# Editing a minibinder against a Siphonobacter DUF2971 protein

A histidine in a glycine-rich loop is the landmark of this site on the DUF2971 domain-containing protein from Siphonobacter sp. SORGH_AS_0500. The binder is a helical miniprotein of 70 residues. All structures and binding outcomes here are predictions, with no experimental measurements behind them.

Target sequence: MNTYKTLRNEVDPKIVGVKHGAGQGFLDEEFYSNHPLYKDLFIYNDRWPLDIWKKWASWKEYGQQLRNIQLYNSARKTDILYIAGLRRGLIVSERVINILNDFNLPDHNYFDITLNKNGEIISGYKWLCFNLETGEHTVNFQKCSYNFKYLISKGFTNYKKSDIKNYEDYISIYNETGSAVLVNDLILNKNFNNQLDLWVTQFLTSKIYISNRLIDALEAHNISGLNYEDDIYDIYIESE

Starting binder: MVEISEDFLIKLQERFGLEGKSLEEIKEEVYEILKDDEKQYEFMKKLKKFSDLFDEGKDIGDRAYRKRNQ

Structure prediction before any mutation:
């Protein structure tokens, strides 16, 4: 069995207090779309500049506070907040932070935020950012499975699994096409730290992975605002 | 009307097996979904399996929601 589930924000109106399923609040798009550091990282589509890949991997490149986060009046203050425009990290309550202190996360930080509801500043939340798994030293690319339909539909019809033997091959397809090949089944090698309880990849599977032991702790504390999904594709960590 | 990227439509077509529909047909279906809260919620539930679609669907849906509730 895979030791990780994937997570998503909760969307149930009975829990989050908004009926549309798209968020309890939002970022100030005008501010962030004009901010050079954030416009491609927070309110982005999938055609990132090629040099941004390495910047995405490190929270230190983007560790500024988030400002002008506006909650809808009907939104409930769940422990994980679902904020439109936020593509990186999680907005977490102090309760979640206290739980996470006992668990294994990648290199990370908690950044201050400015959060508003009904004209009031809401406290007790931070923006959790952490290093993303890039796969460079941790993925067995020869054993992964890939979905090429996305590239084919954009007119790139000549790529196949045998073209991807390592990280350099994988990145070269992104460099050539402007689009990452989607990884379906993810095979991690022995360099991957299998003791991590929460970790994220981008450009590979684009998922947030969470261990069962962390799920158990979050559920035991009645943490609200998350759903835990079995992945429809396999994640496998090679043993030595 | 909120803007929907071509890349989002291609992802929808591929992930939901909609190759029999044009991107314009898929776009019109998304616009119908974005007209009301319940359809939008049901759409987000379907996107939960696909984190990249979920994140972009979140942003599109929030903009549509804010526009219809101005």

The binder's helix 3 lies along the loop holding that histidine, target H20. Helix 4 reaches target Y72 and the stretch from Y82 to R87, while helix 1 meets target N147, K149 and Y150. Each round edits the reference, meaning the best design so far, and is judged against it.

## Round 1

Q: What does F54Y do in helix 4?

A: It is predicted to weaken binding. F54 rests against target R8 and V11, whereas tyrosine keeps only R8. The added hydroxyl may suit the nonpolar valine poorly, and a new hydrogen bond from binder D7 to target Y150 does not compensate.

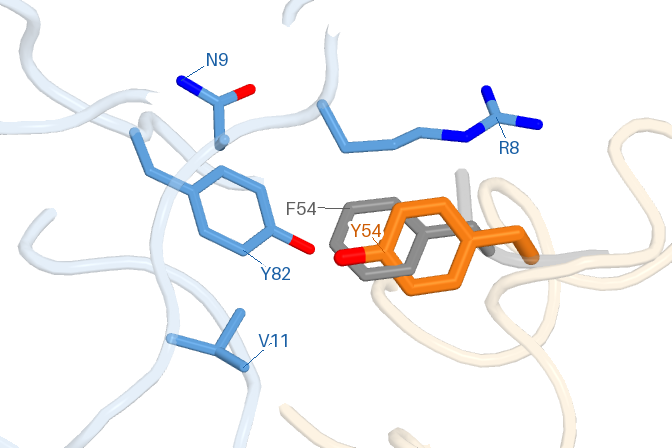
F54Y near target R8, V11 and Y82, with the old side chain gray, the new one orange and target residues blue. Only one of the repeated predictions is pictured each time, with dashes for its possible hydrogen bonds; some don't hold up in repeat predictions, and the text doesn't count them.

## Round 2

Q: How does K11Q fare in helix 1?

A: The result is a predicted loss. Neither side chain touches the target steadily, and binder E56 even gains contact with target Y44, so the contacts leave this unexplained.

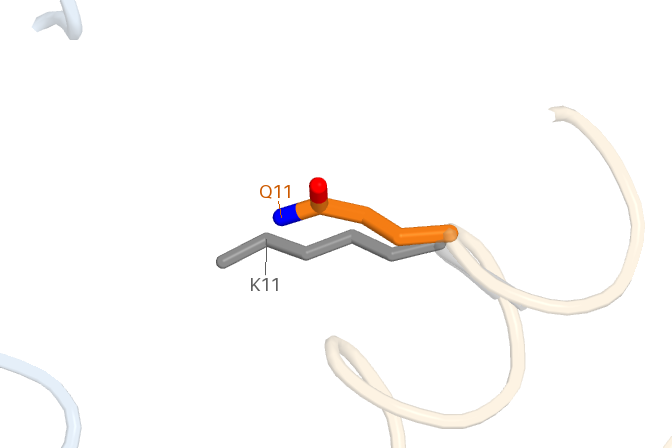
K11Q, with the old binder laid onto the new pose and no target residue near enough to draw.

## Round 3

Q: What follows from K45T+Y65F?

A: Predicted binding weakens. Position 45 in helix 3 makes no lasting contact either way. In helix 4, Y65 touches target H20 and Y72, but phenylalanine retains only Y72. The hydroxyl may help engage the histidine, though K45T could share the blame.

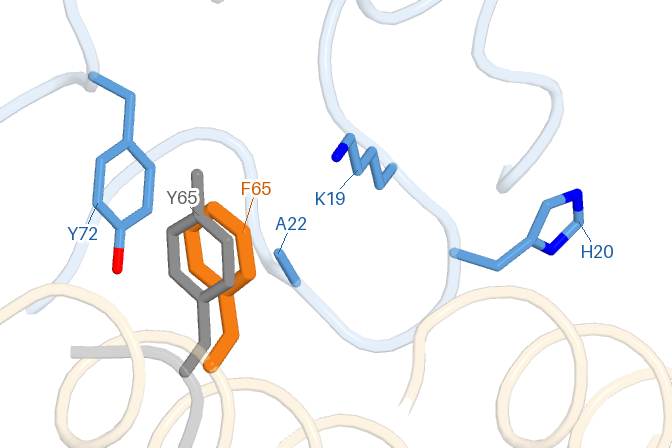
Y65F beside target K19, H20 and Y72.

## Round 4

Q: How does helix 1 respond to K11A+R15I?

A: The pair is predicted to weaken binding. A11 gains contact with target Y150, while I15 gives up the arginine's faint touch on target L182. Such small changes offer no clear explanation, although both edits remove a positive charge.

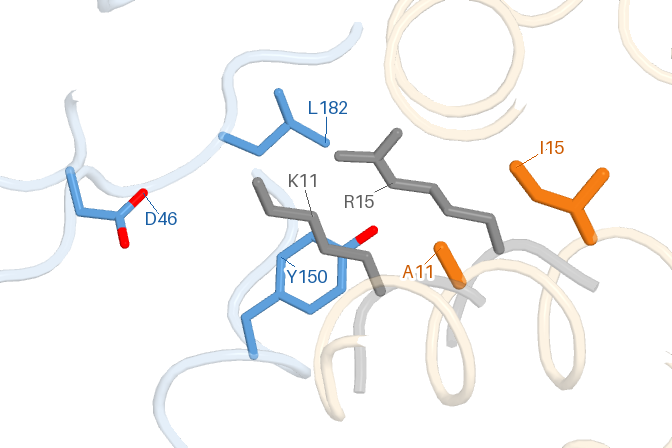
K11A+R15I near target D46, Y150 and L182.

## Round 5

Q: What is the effect of D37Y+K48A in helix 3?

A: A large predicted loss. Y37 lies against target K19 and H20 as the aspartate does, but without a charge to complement the lysine. A48 keeps the backbone hydrogen bond to target R8 and loses the salt bridge and packing with E229. Either change could be responsible.

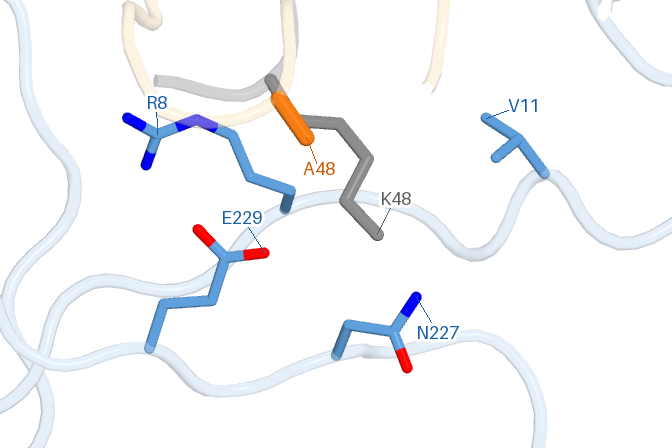
K48A among target R8, V11, N227 and E229.

## Round 6

Q: Where does S51E+D62S in helix 4 lead?

A: It is predicted to weaken binding greatly, and the binder cannot be placed reliably. In the reference, S51 sits against target K207, while D62 hydrogen-bonds to Y72 and touches A84. Glutamate may be too bulky at 51, but this round cannot separate the edits.

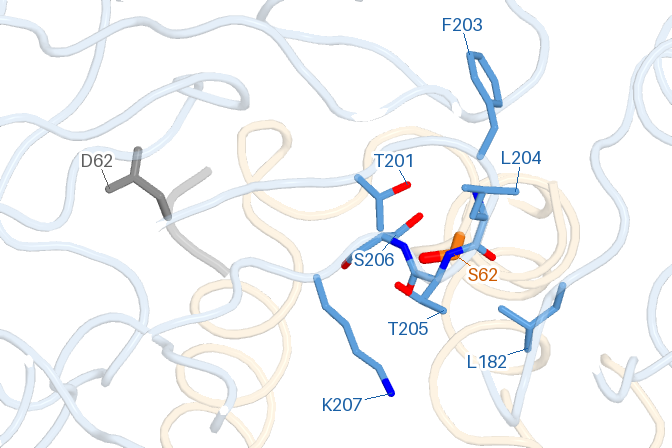
D62S, with the variant laid onto the earlier design's pose, near target L182, S206 and K207.

## Round 7

Q: What happens with K48Y+E56M?

A: Predicted binding stays about level, and the reference stands. Y48 gives up the salt bridge with target E229, but spreads over R8, V11, N227 and E229 and adds hydrogen bonds to E10, N227 and the V11 backbone. These plausibly replace the charge pair. Position 56 has no steady partner either way.

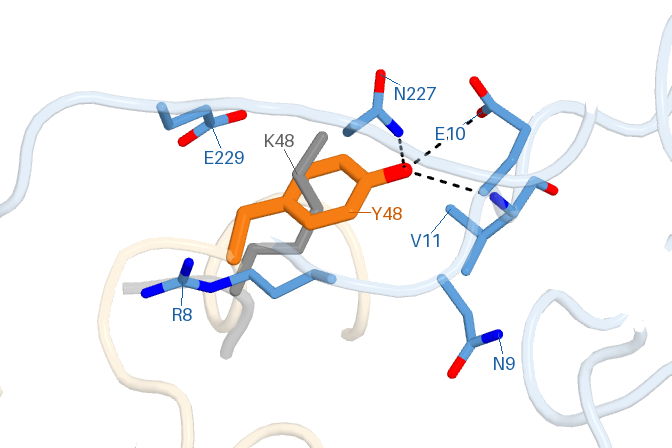
K48Y with target R8, E10, V11, N227 and E229.

## Round 8

Q: How does helix 4 take K58F+Y65N?

A: The predicted loss is large, with no dependable bound arrangement. In the reference, K58 lies against target A22 and Y82, and Y65 against H20 and Y72. A rigid, uncharged ring may fit badly at 58, or asparagine may be too short at 65.

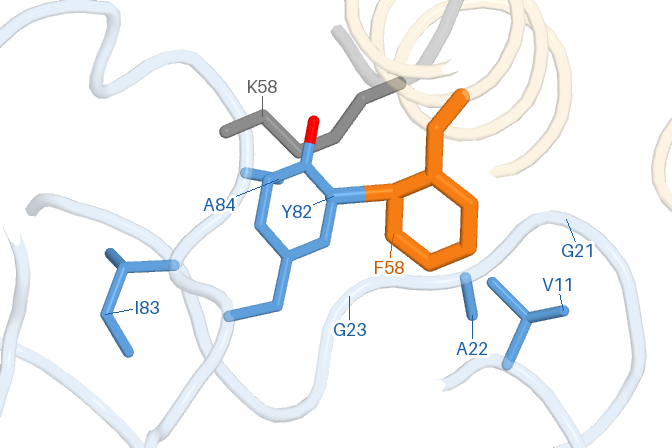
K58F among target A22, Y82, I83 and A84.

## Round 9

Q: What does K11N+E14R do to helix 1?

A: Predicted binding weakens sharply, and the binder's position becomes uncertain. K11 has no steady partner, but E14 hydrogen-bonds to target N147 and lies against K149. Arginine would put like charges together there, a plausible cause that the paired edit cannot confirm.

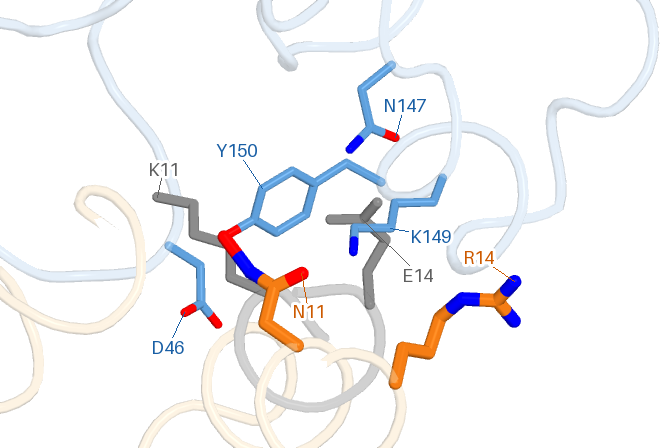
K11N+E14R near target N147, K149 and Y150.

## Round 10

Q: What comes of K48R+D55S?

A: The pair gives a predicted loss. R48 preserves the backbone hydrogen bond to target R8 and the salt bridge with E229, but loses the lysine's close packing there. In helix 4, D55 has no steady partner and S55 only grazes target Y82. Poorer fit at 48 or lost charge at 55 could each matter.

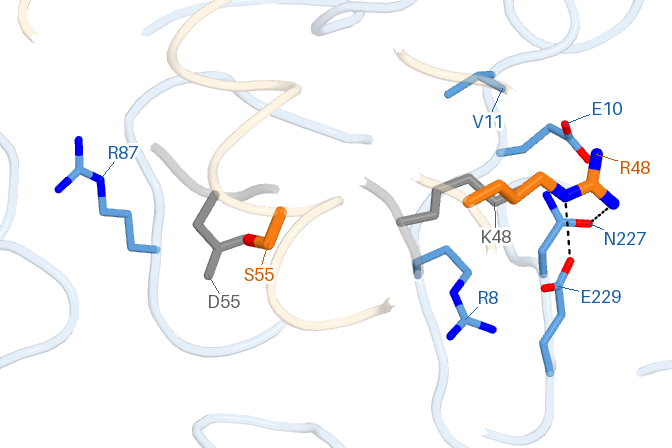
K48R+D55S near target R8, R87 and E229.

## Round 11

Q: How does F54M compare with the reference?

A: Methionine is predicted to weaken binding. Like tyrosine, it keeps target R8 and loses V11. Being nonpolar is apparently not enough, and phenylalanine's shape seems best suited to spanning both residues.

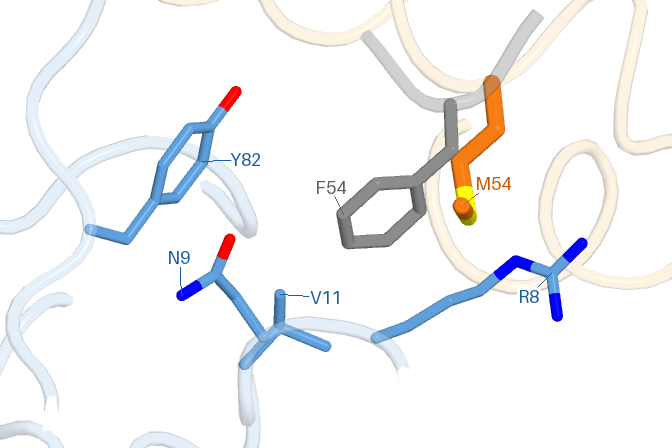
F54M beside target R8, V11 and Y82.

## Round 12

Q: What does E14D change?

A: Predicted binding is essentially unchanged, so E14 stays. The shorter acid keeps the hydrogen bond to target N147 and the contact with K149, which now includes a salt bridge. Either acid appears to suit this spot.

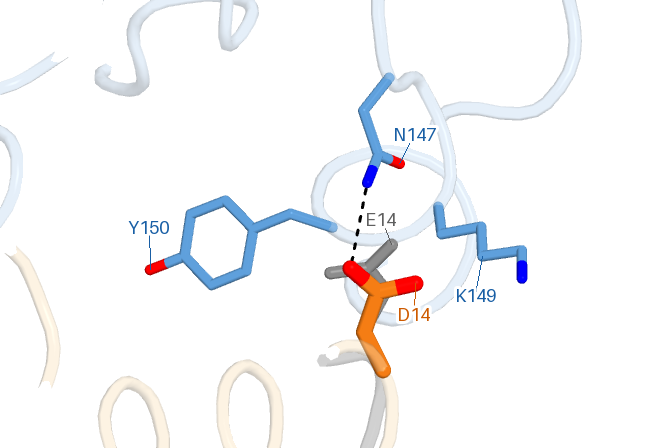
E14D with target N147, K149 and Y150.

## Round 13

Q: What is the outcome of D59N in helix 4?

A: A predicted loss. Asparagine keeps the hydrogen bond to the target G85 backbone and adds one to Y82, but loses the salt bridge with R87. Binder E56 pairs with R87 instead, and binder D62 settles against target Y72. Neither compensates, suggesting that the negative charge belongs at 59.

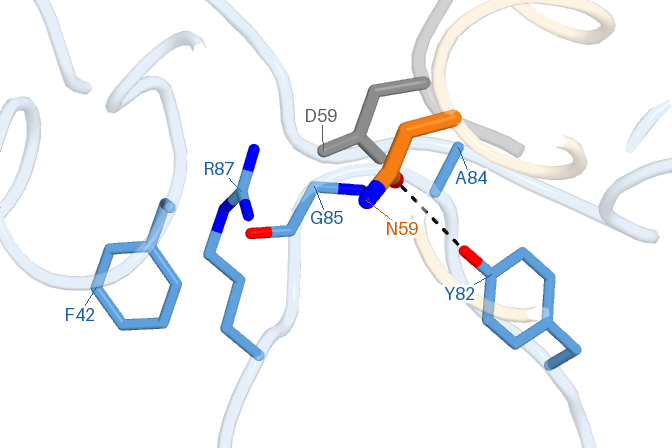
D59N among target Y82, G85 and R87.

## Round 14

Q: How does D55P+D62S fare?

A: It brings a large predicted loss and no reliable placement. In the reference, D55 has no steady partner, while D62 engages target Y72 and A84. Proline lacks the backbone NH that a helix uses and may distort helix 4, though its effect is not isolated.

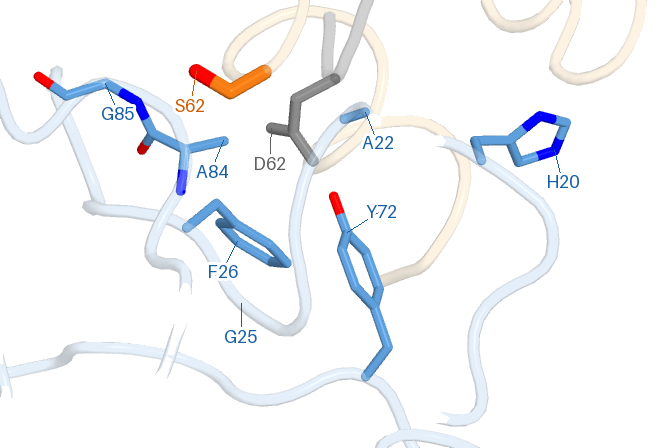
D62S near target F26, Y72 and A84.

## Round 15

Q: What results from E56S+K58R?

A: The pair is predicted to strengthen binding and joins the reference. R58 keeps target A22 and Y82, extends to I83 and A84, and hydrogen-bonds to the I83 and L86 backbone. Its guanidinium group suits backbone carbonyls, perhaps enough to offset the like charge of target R87 nearby.

S56 brushes target Y44 and R87, which the glutamate does not, and binder S5 gains a hydrogen bond to target D46. Arginine looks the likelier contributor, but neither edit is tested alone.

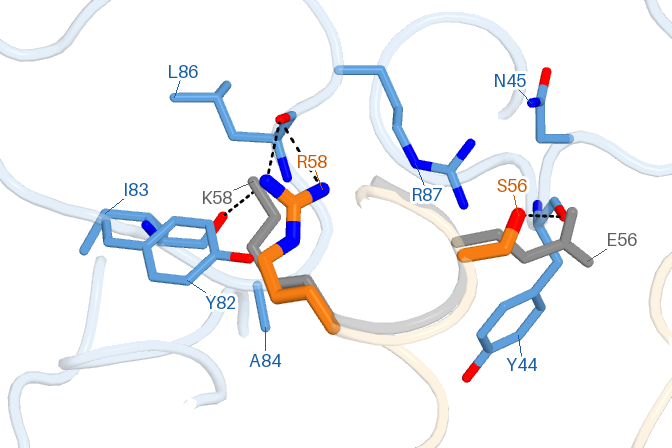
E56S+K58R with target Y44, I83, L86 and R87.

## Round 16

Q: What does R63K do in helix 4?

A: It yields a predicted gain and is carried forward. Both side chains form a salt bridge with target E29, and lysine drops the contact with Y44. The contacts do not show why this helps.

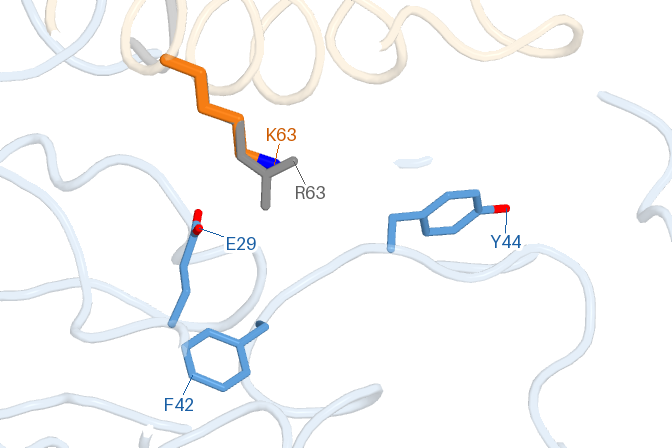
R63K near target E29, F42 and Y44.

## Round 17

Q: How does S51G+D62S affect the reference?

A: Predicted binding strengthens, and both edits are kept. By now S51 hydrogen-bonds to target R8 and the S206 backbone, which glycine only skims. S62 keeps the hydrogen bond to target Y72 but leaves A84, while binder Y41 gains packing against target H20.

Smaller residues may let the helices settle better. D62S is evidently tolerable here, which points toward S51E and D55P in rounds 6 and 14, although the reference has changed since then.

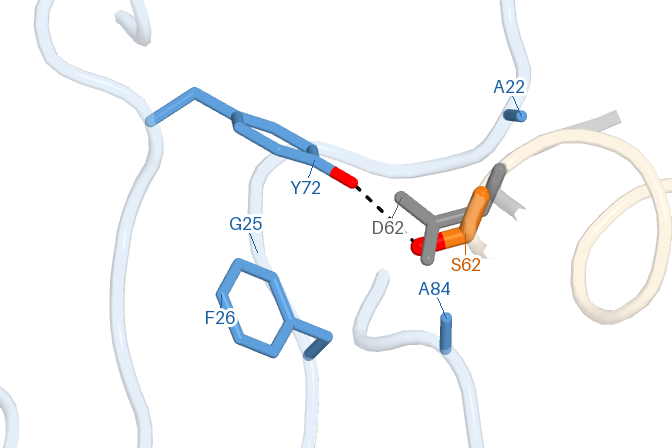
D62S beside target F26, Y72 and A84.

## Round 18

Q: What follows from E14I+D55E?

A: Binding is predicted to weaken greatly, with the binder's placement in doubt, and the reference stands. Isoleucine cannot reproduce E14's hydrogen bond to target N147 or complement K149. D55 now hydrogen-bonds to target Y82 and lies against R87, a fit that a longer acid may upset. Either edit could account for the loss.

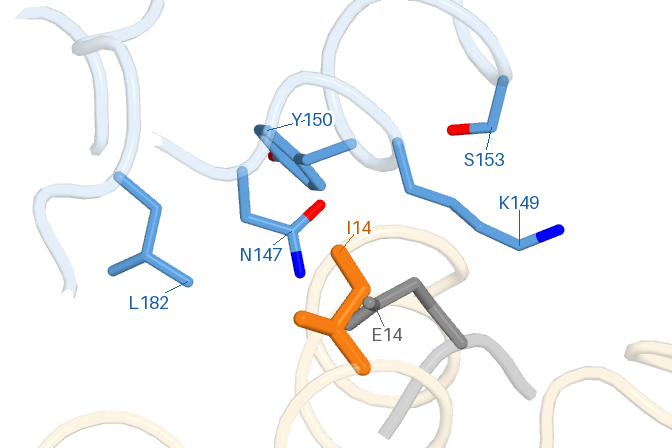
E14I near target N147, K149 and Y150.

## The best design and what this target wants

The best design carries S51G+E56S+K58R+D62S+R63K. It shows a large predicted gain over the start, with a confidently modelled interface.

Final binder: MVEISEDFLIKLQERFGLEGKSLEEIKEEVYEILKDDEKQYEFMKKLKKFGDLFDSGRDIGSKAYRKRNQ

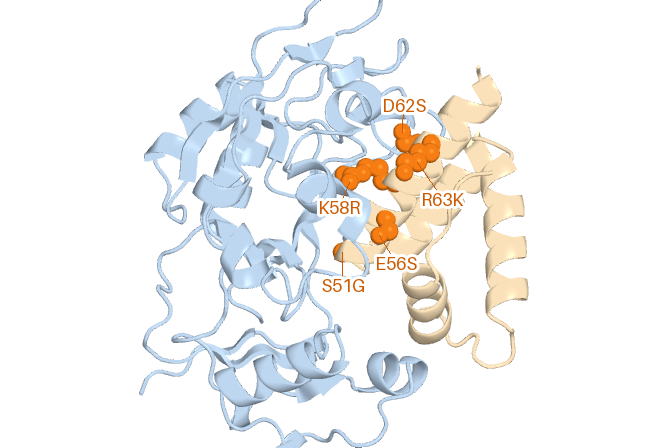
The final complex, with the target pale blue, the binder pale orange and side chains that differ from the start as orange spheres.

Helix 4 carries much of the interface. The predictions favor phenylalanine at 54 to span target R8 and V11, and an acid at 59 to pair with R87. They prefer lysine at 63 opposite target E29. With the caution due to paired edits, they also favor arginine at 58 for the target's loop backbone, small residues at 51, 56 and 62, aspartate at 55, and tyrosine at 65 against H20 and Y72.

In helix 3, binder D37, Q40 and Y41 line the target's histidine loop, while position 48 appears to accept lysine or tyrosine near E229. In helix 1, the predictions favor retaining K11 and an acid at 14 facing target N147 and K149.

They disfavor K11Q, F54Y, F54M and D59N, each tested alone. Arginine or isoleucine at 14, alanine at 48, glutamate at 51, proline at 55 and loss of tyrosine at 65 also look best avoided, though each appears only alongside another edit.